Edits to a minibinder against a bacterial Knr4/Smi1-like domain-containing protein

The target was a bacterial Knr4/Smi1-like domain-containing protein with this sequence: MFQMQPDENTIGLFASTSIGAIRMAMTHLVDQLRQRDDCQVLPPTGVPSVGLPLPSGVEEFYRLCGGATLFQGADYSIDIVAPSDFVRANPVIVGEDGAGDISYDWFVIAKTGEQYITIDINESRSGRCYDSFWDRHGVAGECQVVATSFERLLEQLIEGHGAYWYWLEDEFQSLGDAYDE

The starting minibinder had this sequence: MRPDEEIRRLLEEMEREYPDPEFEEAADRAYEIVERMRGDPEAFERALGKFRAIARIIISLKGGIKQPESSRELNERRLRRYSRELVELVKEA

In silico complex, binder last:
Amino acid sequence: MFQMQPDENTIGLFASTSIGAIRMAMTHLVDQLRQRDDCQVLPPTGVPSVGLPLPSGVEEFYRLCGGATLFQGADYSIDIVAPSDFVRANPVIVGEDGAGDISYDWFVIAKTGEQYITIDINESRSGRCYDSFWDRHGVAGECQVVATSFERLLEQLIEGHGAYWYWLEDEFQSLGDAYDE
Amino acid sequence: MRPDEEIRRLLEEMEREYPDPEFEEAADRAYEIVERMRGDPEAFERALGKFRAIARIIISLKGGIKQPESSRELNERRLRRYSRELVELVKEA
């Protein structure tokens, strides 16, 4: 009689499958960027080491490339930062570390001027992306979740093709505030 | 929305939620920013941005939003810093 043991073996199998799906999705998204005349994909320069595990989509993105400029010349152009700029958000945006706050583990993932998108690398929130525009970053009630993974952020940015940022559109279904429990 | 209308709407929300004579004086200075800085778009955008941040922080801190004490402390420091910077920008305009 065959009997399933879902504890250890099932967890390992699902993790392996999920990683494979993420790698395929990231390869496809980066290939889409490389095919566009208005995007610049930089050569890989290594996966940044930040002392915490990276969300798998971020790790795979930096394995494939060293950042990208999306929709150069468009009103809603944005950069996915190079590995050297994938840093904790608070020193860059606020001017201090914010140690002990949930924003401590938020990292800059995208930017244009003083406009930032951050990604959470805390294990319980890993991969959540926030509207960290400098006038709302880290402000409870004013700092919305714009994606639940980097793959989803990048996919939605590509769909917008520089004509808009999708989280500012009336049709955007709220994902809640960064400080919601 | 025009920047002066956005400032007005934010100030009305803050005044409704947090009536404070010192904030009313800061609001009057925000309208001065709009008038003085129209001829320098970059300076105007910096001042408007600081005002927006101040307003959002005040709404968050005073509006009963549940949040960790660490977030309150961080944003109280930001509020004080941005307020000083806004005053300096208005003086130089």

All structures, and all judgments of whether an edit strengthened, weakened or preserved binding, were computed rather than measured.

Predicted binding after I57W/L74H was far worse than that of the starting design, which remained the incumbent, or best design so far. The binder's Ile57, in helix 3, had rested against target Val139, and its Leu74, in helix 4, against target Glu96 and Gly98. The variant could not be placed reliably on the target. Rings may have fitted poorly where aliphatic side chains had sat, though either edit could have been responsible.

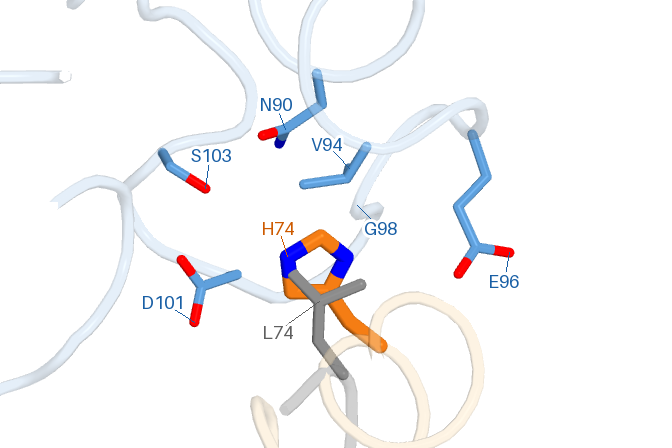
L74H near target Val94, Glu96 and Gly98, with the old side chain gray, the new one orange and target residues blue. Here and below, any dashes link polar atoms that lie close in one sampled model; some don't hold up in repeat predictions, and the text doesn't count them.

When R77E/R78F was put into helix 4, predicted affinity for the target fell sharply. Binder Arg77 had formed a salt bridge with target Glu96, while binder Arg78 had touched target Val94 and hydrogen-bonded to the backbone of target His137. No dependable pose emerged. A glutamate would plausibly repel the former salt-bridge partner, and a phenylalanine side chain cannot donate a hydrogen bond, but these effects were not separated.

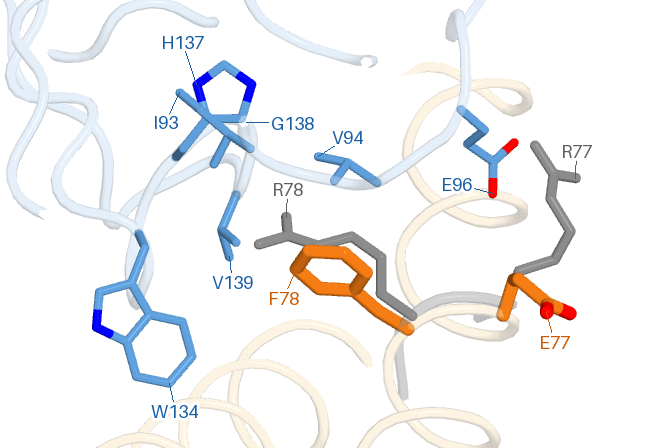
R77E/R78F laid onto the earlier design's pose, near target Val94, Glu96 and His137.

Put simply, A53S/R56Q/R78A made the binder stick far less tightly in the prediction. Binder Ala53 had sat against target Trp134 and Asp135, and binder Arg56 had formed salt bridges with target Asp135 and Glu142. With the binder's Arg78 also cut back, both contacting helices were altered at once, which may explain why no convincing bound arrangement was found.

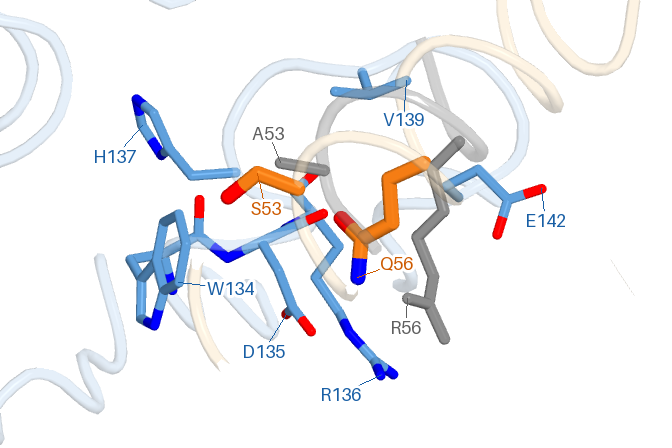
A53S and R56Q laid onto the earlier design's pose, near target Trp134, Asp135 and Glu142.

The K91R form of the binder was predicted to grip the target more tightly, and it became the incumbent. Neither lysine nor arginine at this helix 4 position made a lasting contact with the target, and the charge was unchanged. The contacts did not explain the gain.

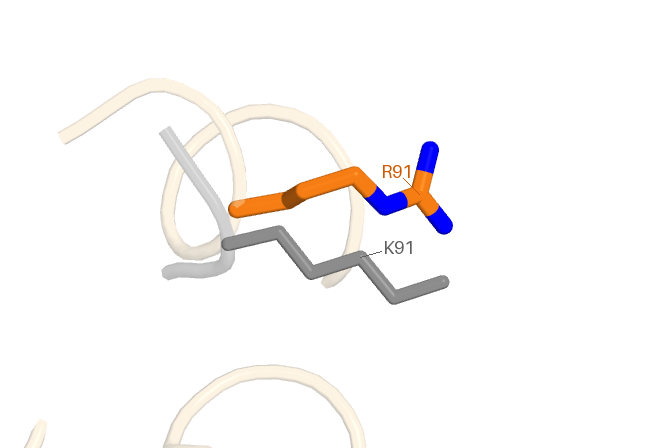
K91R, with no target residue close enough to be drawn.

The computed effect of E45A on binding was roughly neutral, and the edit was not kept. This helix 3 position had no consistent target contact before or after. Binder Ala53 lost its contact with target Trp134, apparently at little cost.

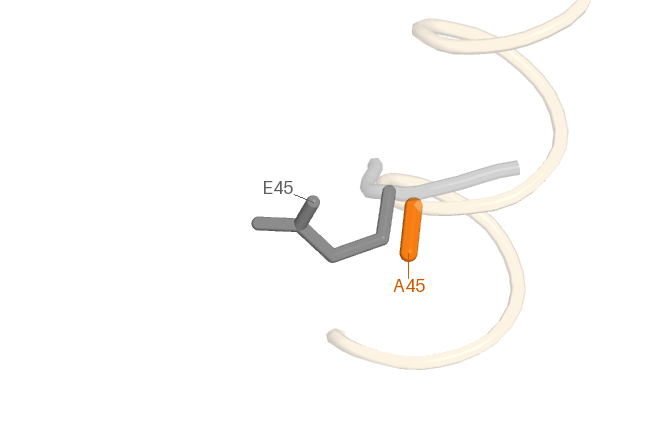
E45A, with no target residue near enough to show.

Modelled binding after E24V was about on par with that of the incumbent, which stayed in place. Neither the acidic nor the hydrophobic side chain at this helix 2 position engaged the target steadily, consistent with the lack of effect.

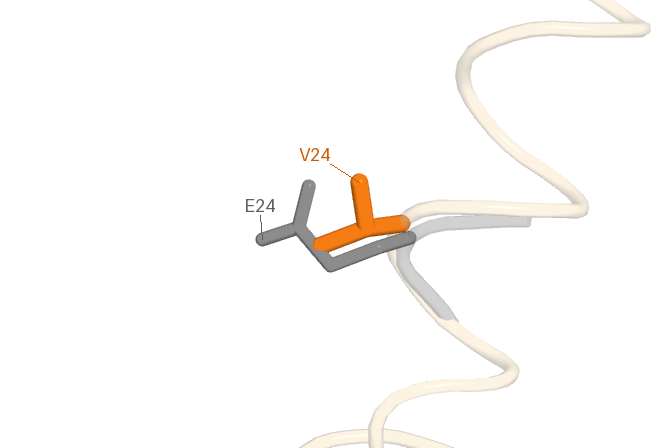
E24V, with no target residue within drawing range.

With S70Q/S71R in helix 4, predicted affinity fell steeply. Both binder serines had hydrogen-bonded to target Asp101, the second through a backbone bond. The new glutamine found no stable partner, whereas the arginine formed a salt bridge with target Asp101 and touched target Tyr179. Elsewhere, binder Arg56 gained packing against target Asp135, but binder Ile57 came off target Val139. The longer side chains may have disturbed the fit by more than a new salt bridge could repay.

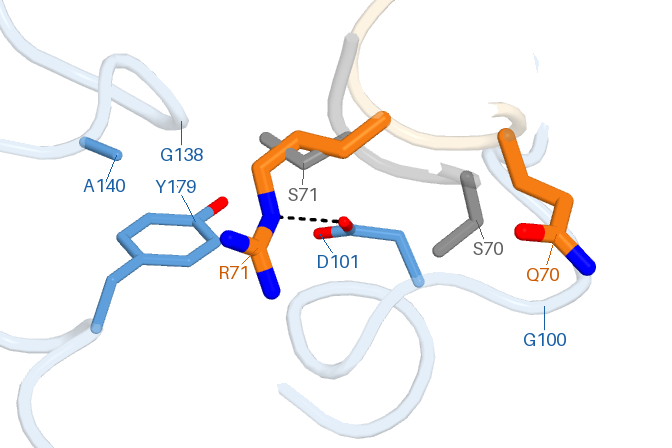
S70Q/S71R near target Gly100, Asp101 and Tyr179.

In short, R52K/R77E/R81E was predicted to make the binder stick much less tightly. Binder Arg52 had leaned on target Asp135. Binder Arg77 and Arg81 had both paired with target Glu96, and the latter had also bonded to the backbone of target Val94. The variant gave no trustworthy pose. Two new negative charges facing a target glutamate seemed a likelier cause than the conservative lysine edit.

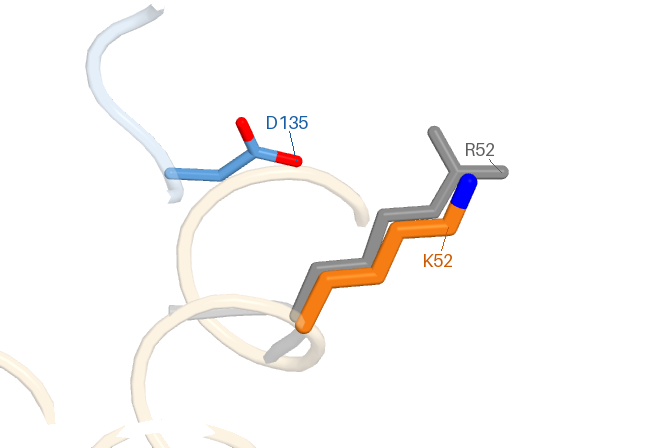
R52K laid onto the earlier design's pose, beside target Asp135.

The G49I/A53Q/I57Y form gripped the target far less tightly in the model. All three helix 3 positions grew, and each found a contact. Binder Ile49 lay against target Trp134, which the glycine had only grazed, while binder Gln53 and Tyr57 hydrogen-bonded to the target backbone at Trp134 and His137, respectively. However, the binder shifted. Despite some further new contacts, its Lys50 left target Trp134 and its Arg56 lost packing against target Arg136 and Glu142. This face of the helix probably lay too close to the target to accept so much bulk.

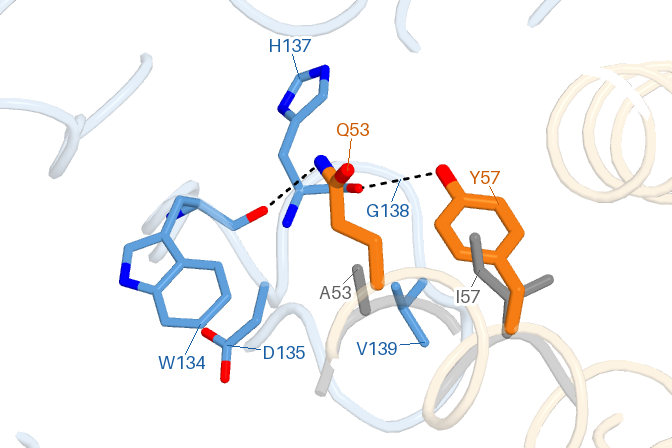
A53Q and I57Y near target Trp134, Asp135, His137 and Val139.

The predicted effect of E92R on binding was negative. This helix 4 position held no steady contact with the target in either form. Binder Lys50 lost touch with target Trp134, while binder Arg56 gained packing against target Asp135 and binder Ser71 gained a hydrogen bond to target Asp101. These mixed, indirect changes offered no clear explanation.

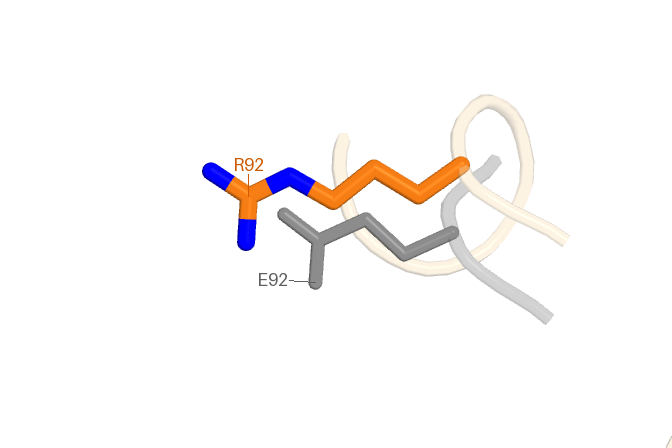
E92R, with no target residue close enough to appear.

Computed binding after D20G/S70A was better than that of the incumbent, and both edits were carried forward. Binder position 20, in a loop, had no lasting target contact either way. At position 70, alanine gave up the serine's hydrogen bond to target Asp101 but nestled against both that residue and target Gly100. A small nonpolar side chain may have suited this close approach, and alanine generally favors helices, though the glycine could also have contributed.

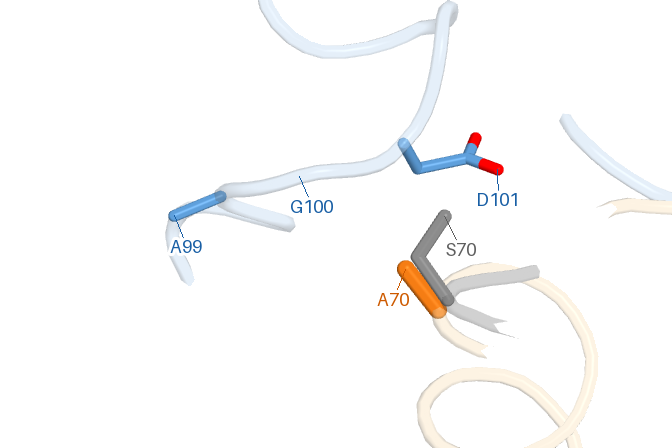
S70A beside target Ala99, Gly100 and Asp101.

When E24V/M37L/K50L went into the binder, predicted affinity rose, and this variant became the incumbent. Binder positions 24 and 37, in helix 2, made no regular contact with the target. In helix 3, binder Leu50 lay against target Trp134, as the lysine had. Leucine offers an aromatic ring a hydrophobic surface without a charge, a plausible source of the gain. E24V alone had been neutral earlier, but the other two edits were never separated.

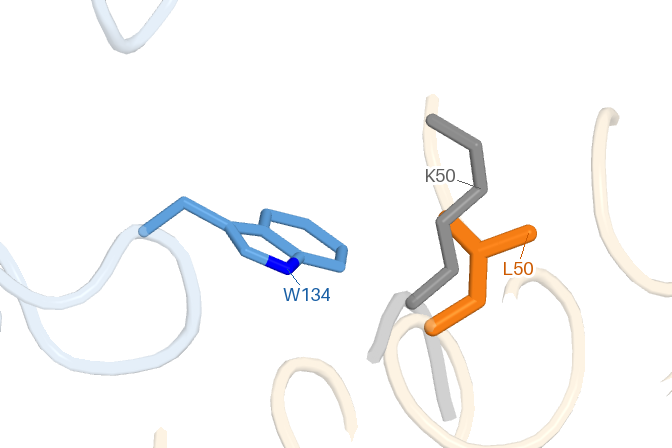
K50L beside target Trp134.

Put plainly, R46N/R78Y left the modelled binder sticking far less tightly. In the incumbent, Arg46 of helix 3 had formed a salt bridge with target Glu114 and lain against target Trp134, and asparagine did neither. Binder Tyr78 touched target Val94 and Glu96 but lacked the arginine's hydrogen bonds to the target backbone at Trp134 and His137. Binder Pro68, Ala70 and Leu74 also lost some packing. The missing salt bridge, an awkwardly placed ring, or both could have accounted for the drop.

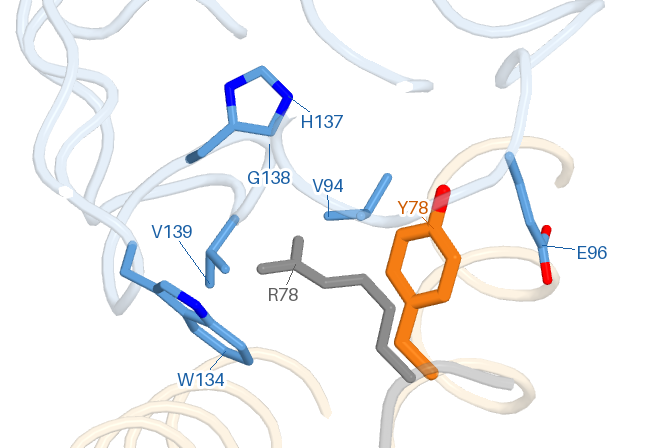
R78Y near target Val94, Glu96, Trp134 and His137.

The R78L form was expected to grip the target about as tightly as the incumbent, and it was not adopted. Leucine kept the contact with target Val94 without the backbone hydrogen bonds, and binder Arg81 lost its salt bridge with target Glu96. Those polar contacts therefore looked dispensable here. By inference, the preceding variant had suffered from R46N or from the tyrosine itself, more than from losing the binder's Arg78.

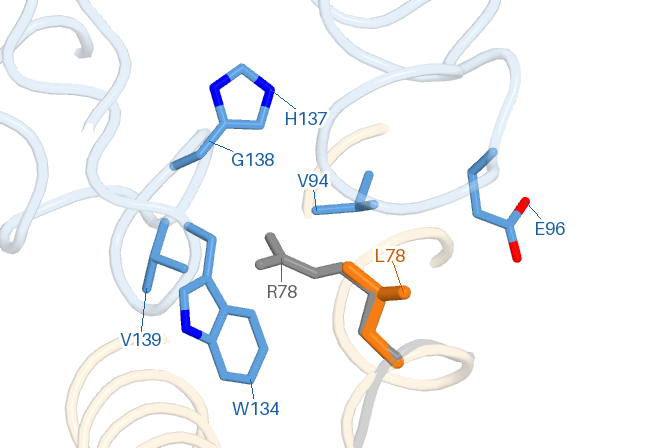
R78L near target Val94, Glu96, Trp134 and His137.

The effect of K66E on predicted binding was about neutral, so the incumbent stood. This binder loop lysine had paired with target Glu181 in the starting design but had no regular partner in the incumbent, which may be why reversing its charge was tolerated. Binder Ser71 gained a hydrogen bond to target Asp101 without evident benefit.

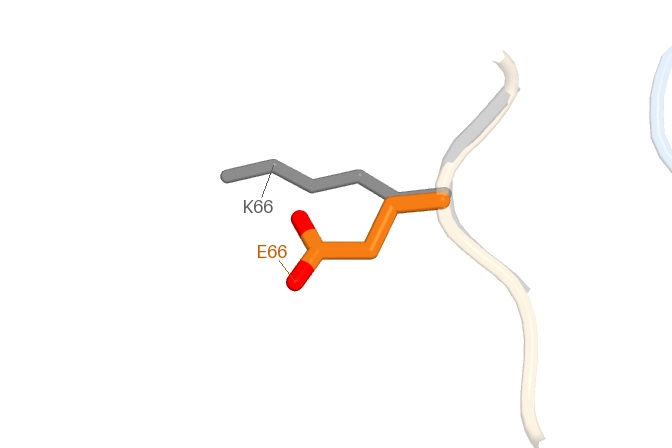
K66E, with no target residue near enough to be drawn.

Predicted binding after R52Q/S60M, both in helix 3, was far worse than that of the incumbent. Binder position 52 only brushed target Asp135 in either form. Binder Ser60 had hydrogen-bonded to the backbone of target Ala140, and methionine traded that bond for packing against target Val139 and Ala140. Binder Ile57 and Gln67 lost their contacts with those same residues. The longer side chain may have crowded out its neighbors, although it was not tested alone.

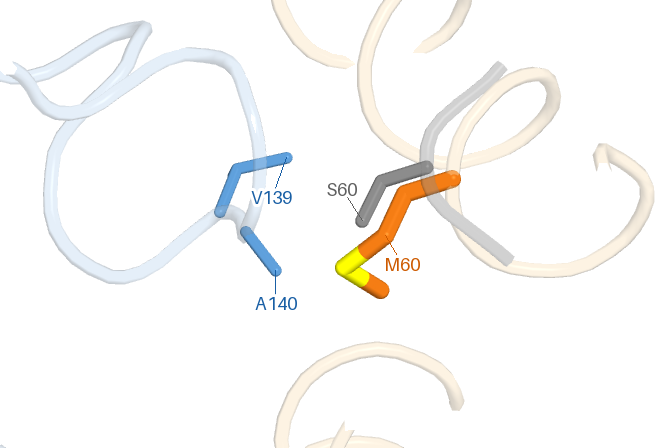
S60M beside target Val139 and Ala140.

When R56H/I65V was introduced, computed affinity roughly held, and the incumbent was retained. Binder His56 still lay against target Asp135 and Glu142, without the arginine's salt bridges but also without its positive charge next to target Arg136. Lost attraction and relieved repulsion may have offset each other. In the binder's loop, Val65 preserved the isoleucine's contact with target Ala140.

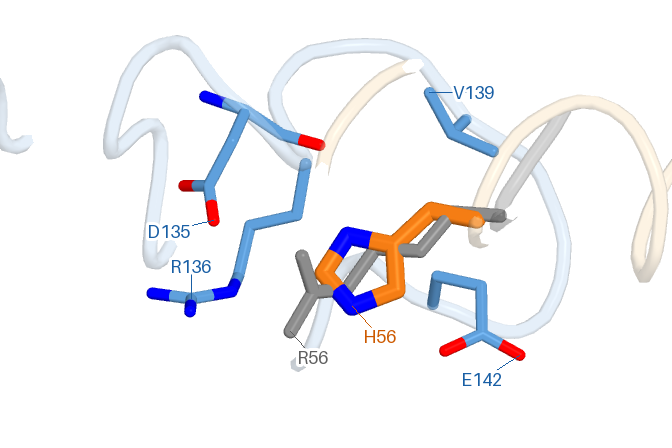
R56H near target Asp135, Arg136 and Glu142.

Simply put, R56F/I65Y/N75Y was predicted to make the binder stick less tightly. Binder Phe56 kept the arginine's packing but not its salt bridges. Binder Tyr65 reached beyond target Ala140 to target Gly141, Asp177 and Tyr179, and hydrogen-bonded to target Asp180. In helix 4, binder Tyr75 kept the asparagine's bond to the backbone of target Gly138 and added one to that of target Ala140. Against these gains, binder Pro68 left target Tyr179, binder Ala70 left target Asp101, and binder Arg78 lost its bond to target Trp134. Since histidine had done without the salt bridges, the combined bulk of the rings seemed a likelier cause.

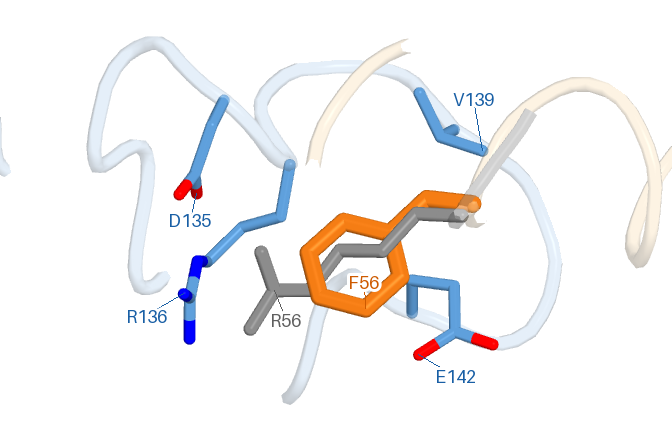
R56F near target Asp135, Arg136 and Glu142.

The best design overall carried D20G/E24V/M37L/K50L/S70A/K91R. It had a confidently modelled interface and was predicted to bind far better than the starting design.

Its sequence was: MRPDEEIRRLLEEMEREYPGPEFVEAADRAYEIVERLRGDPEAFERALGLFRAIARIIISLKGGIKQPEASRELNERRLRRYSRELVELVREA

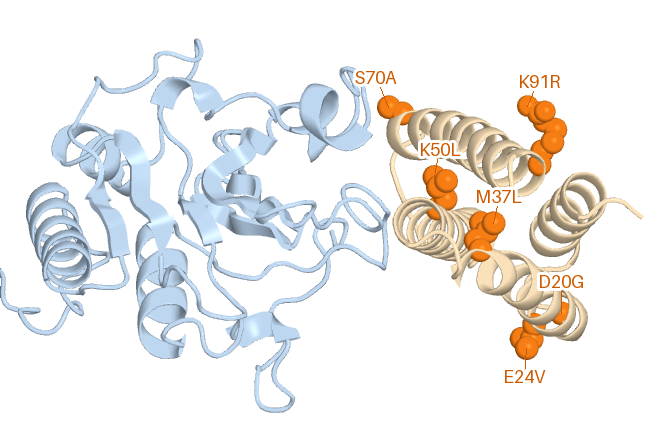
The whole final complex, with the target pale blue, the binder pale orange and side chains that differ from the start as orange spheres.

Taken together, the predictions favored a binder that laid helices 3 and 4 closely against the target's Trp134 to Glu142 loop and its Val94 to Asp101 stretch. On binder helix 3, that meant nonpolar Leu50 and small Ala53 against target Trp134, aliphatic Ile57 against target Val139, and a small hydrogen-bonding Ser60 at the backbone of target Ala140. Binder Arg46, paired with target Glu114, appeared worth keeping, while position 56 accepted arginine or histidine against target Asp135 and Glu142.

On binder helix 4, the favored design had small Ala70 at target Gly100 and Asp101, aliphatic Leu74 at target Glu96 and Gly98, and Asn75 bonded to the backbone of target Gly138. The binder's positive Arg77 and Arg81 faced target Glu96, and either arginine or leucine at position 78 covered target Val94.

The predictions went against acidic residues facing target Glu96 and against added bulk at closely fitted binder positions such as 53, 57, 60, 70 and 71, although that evidence came from combined edits. They favored preserving the existing close fit over reaching for new contacts with larger side chains.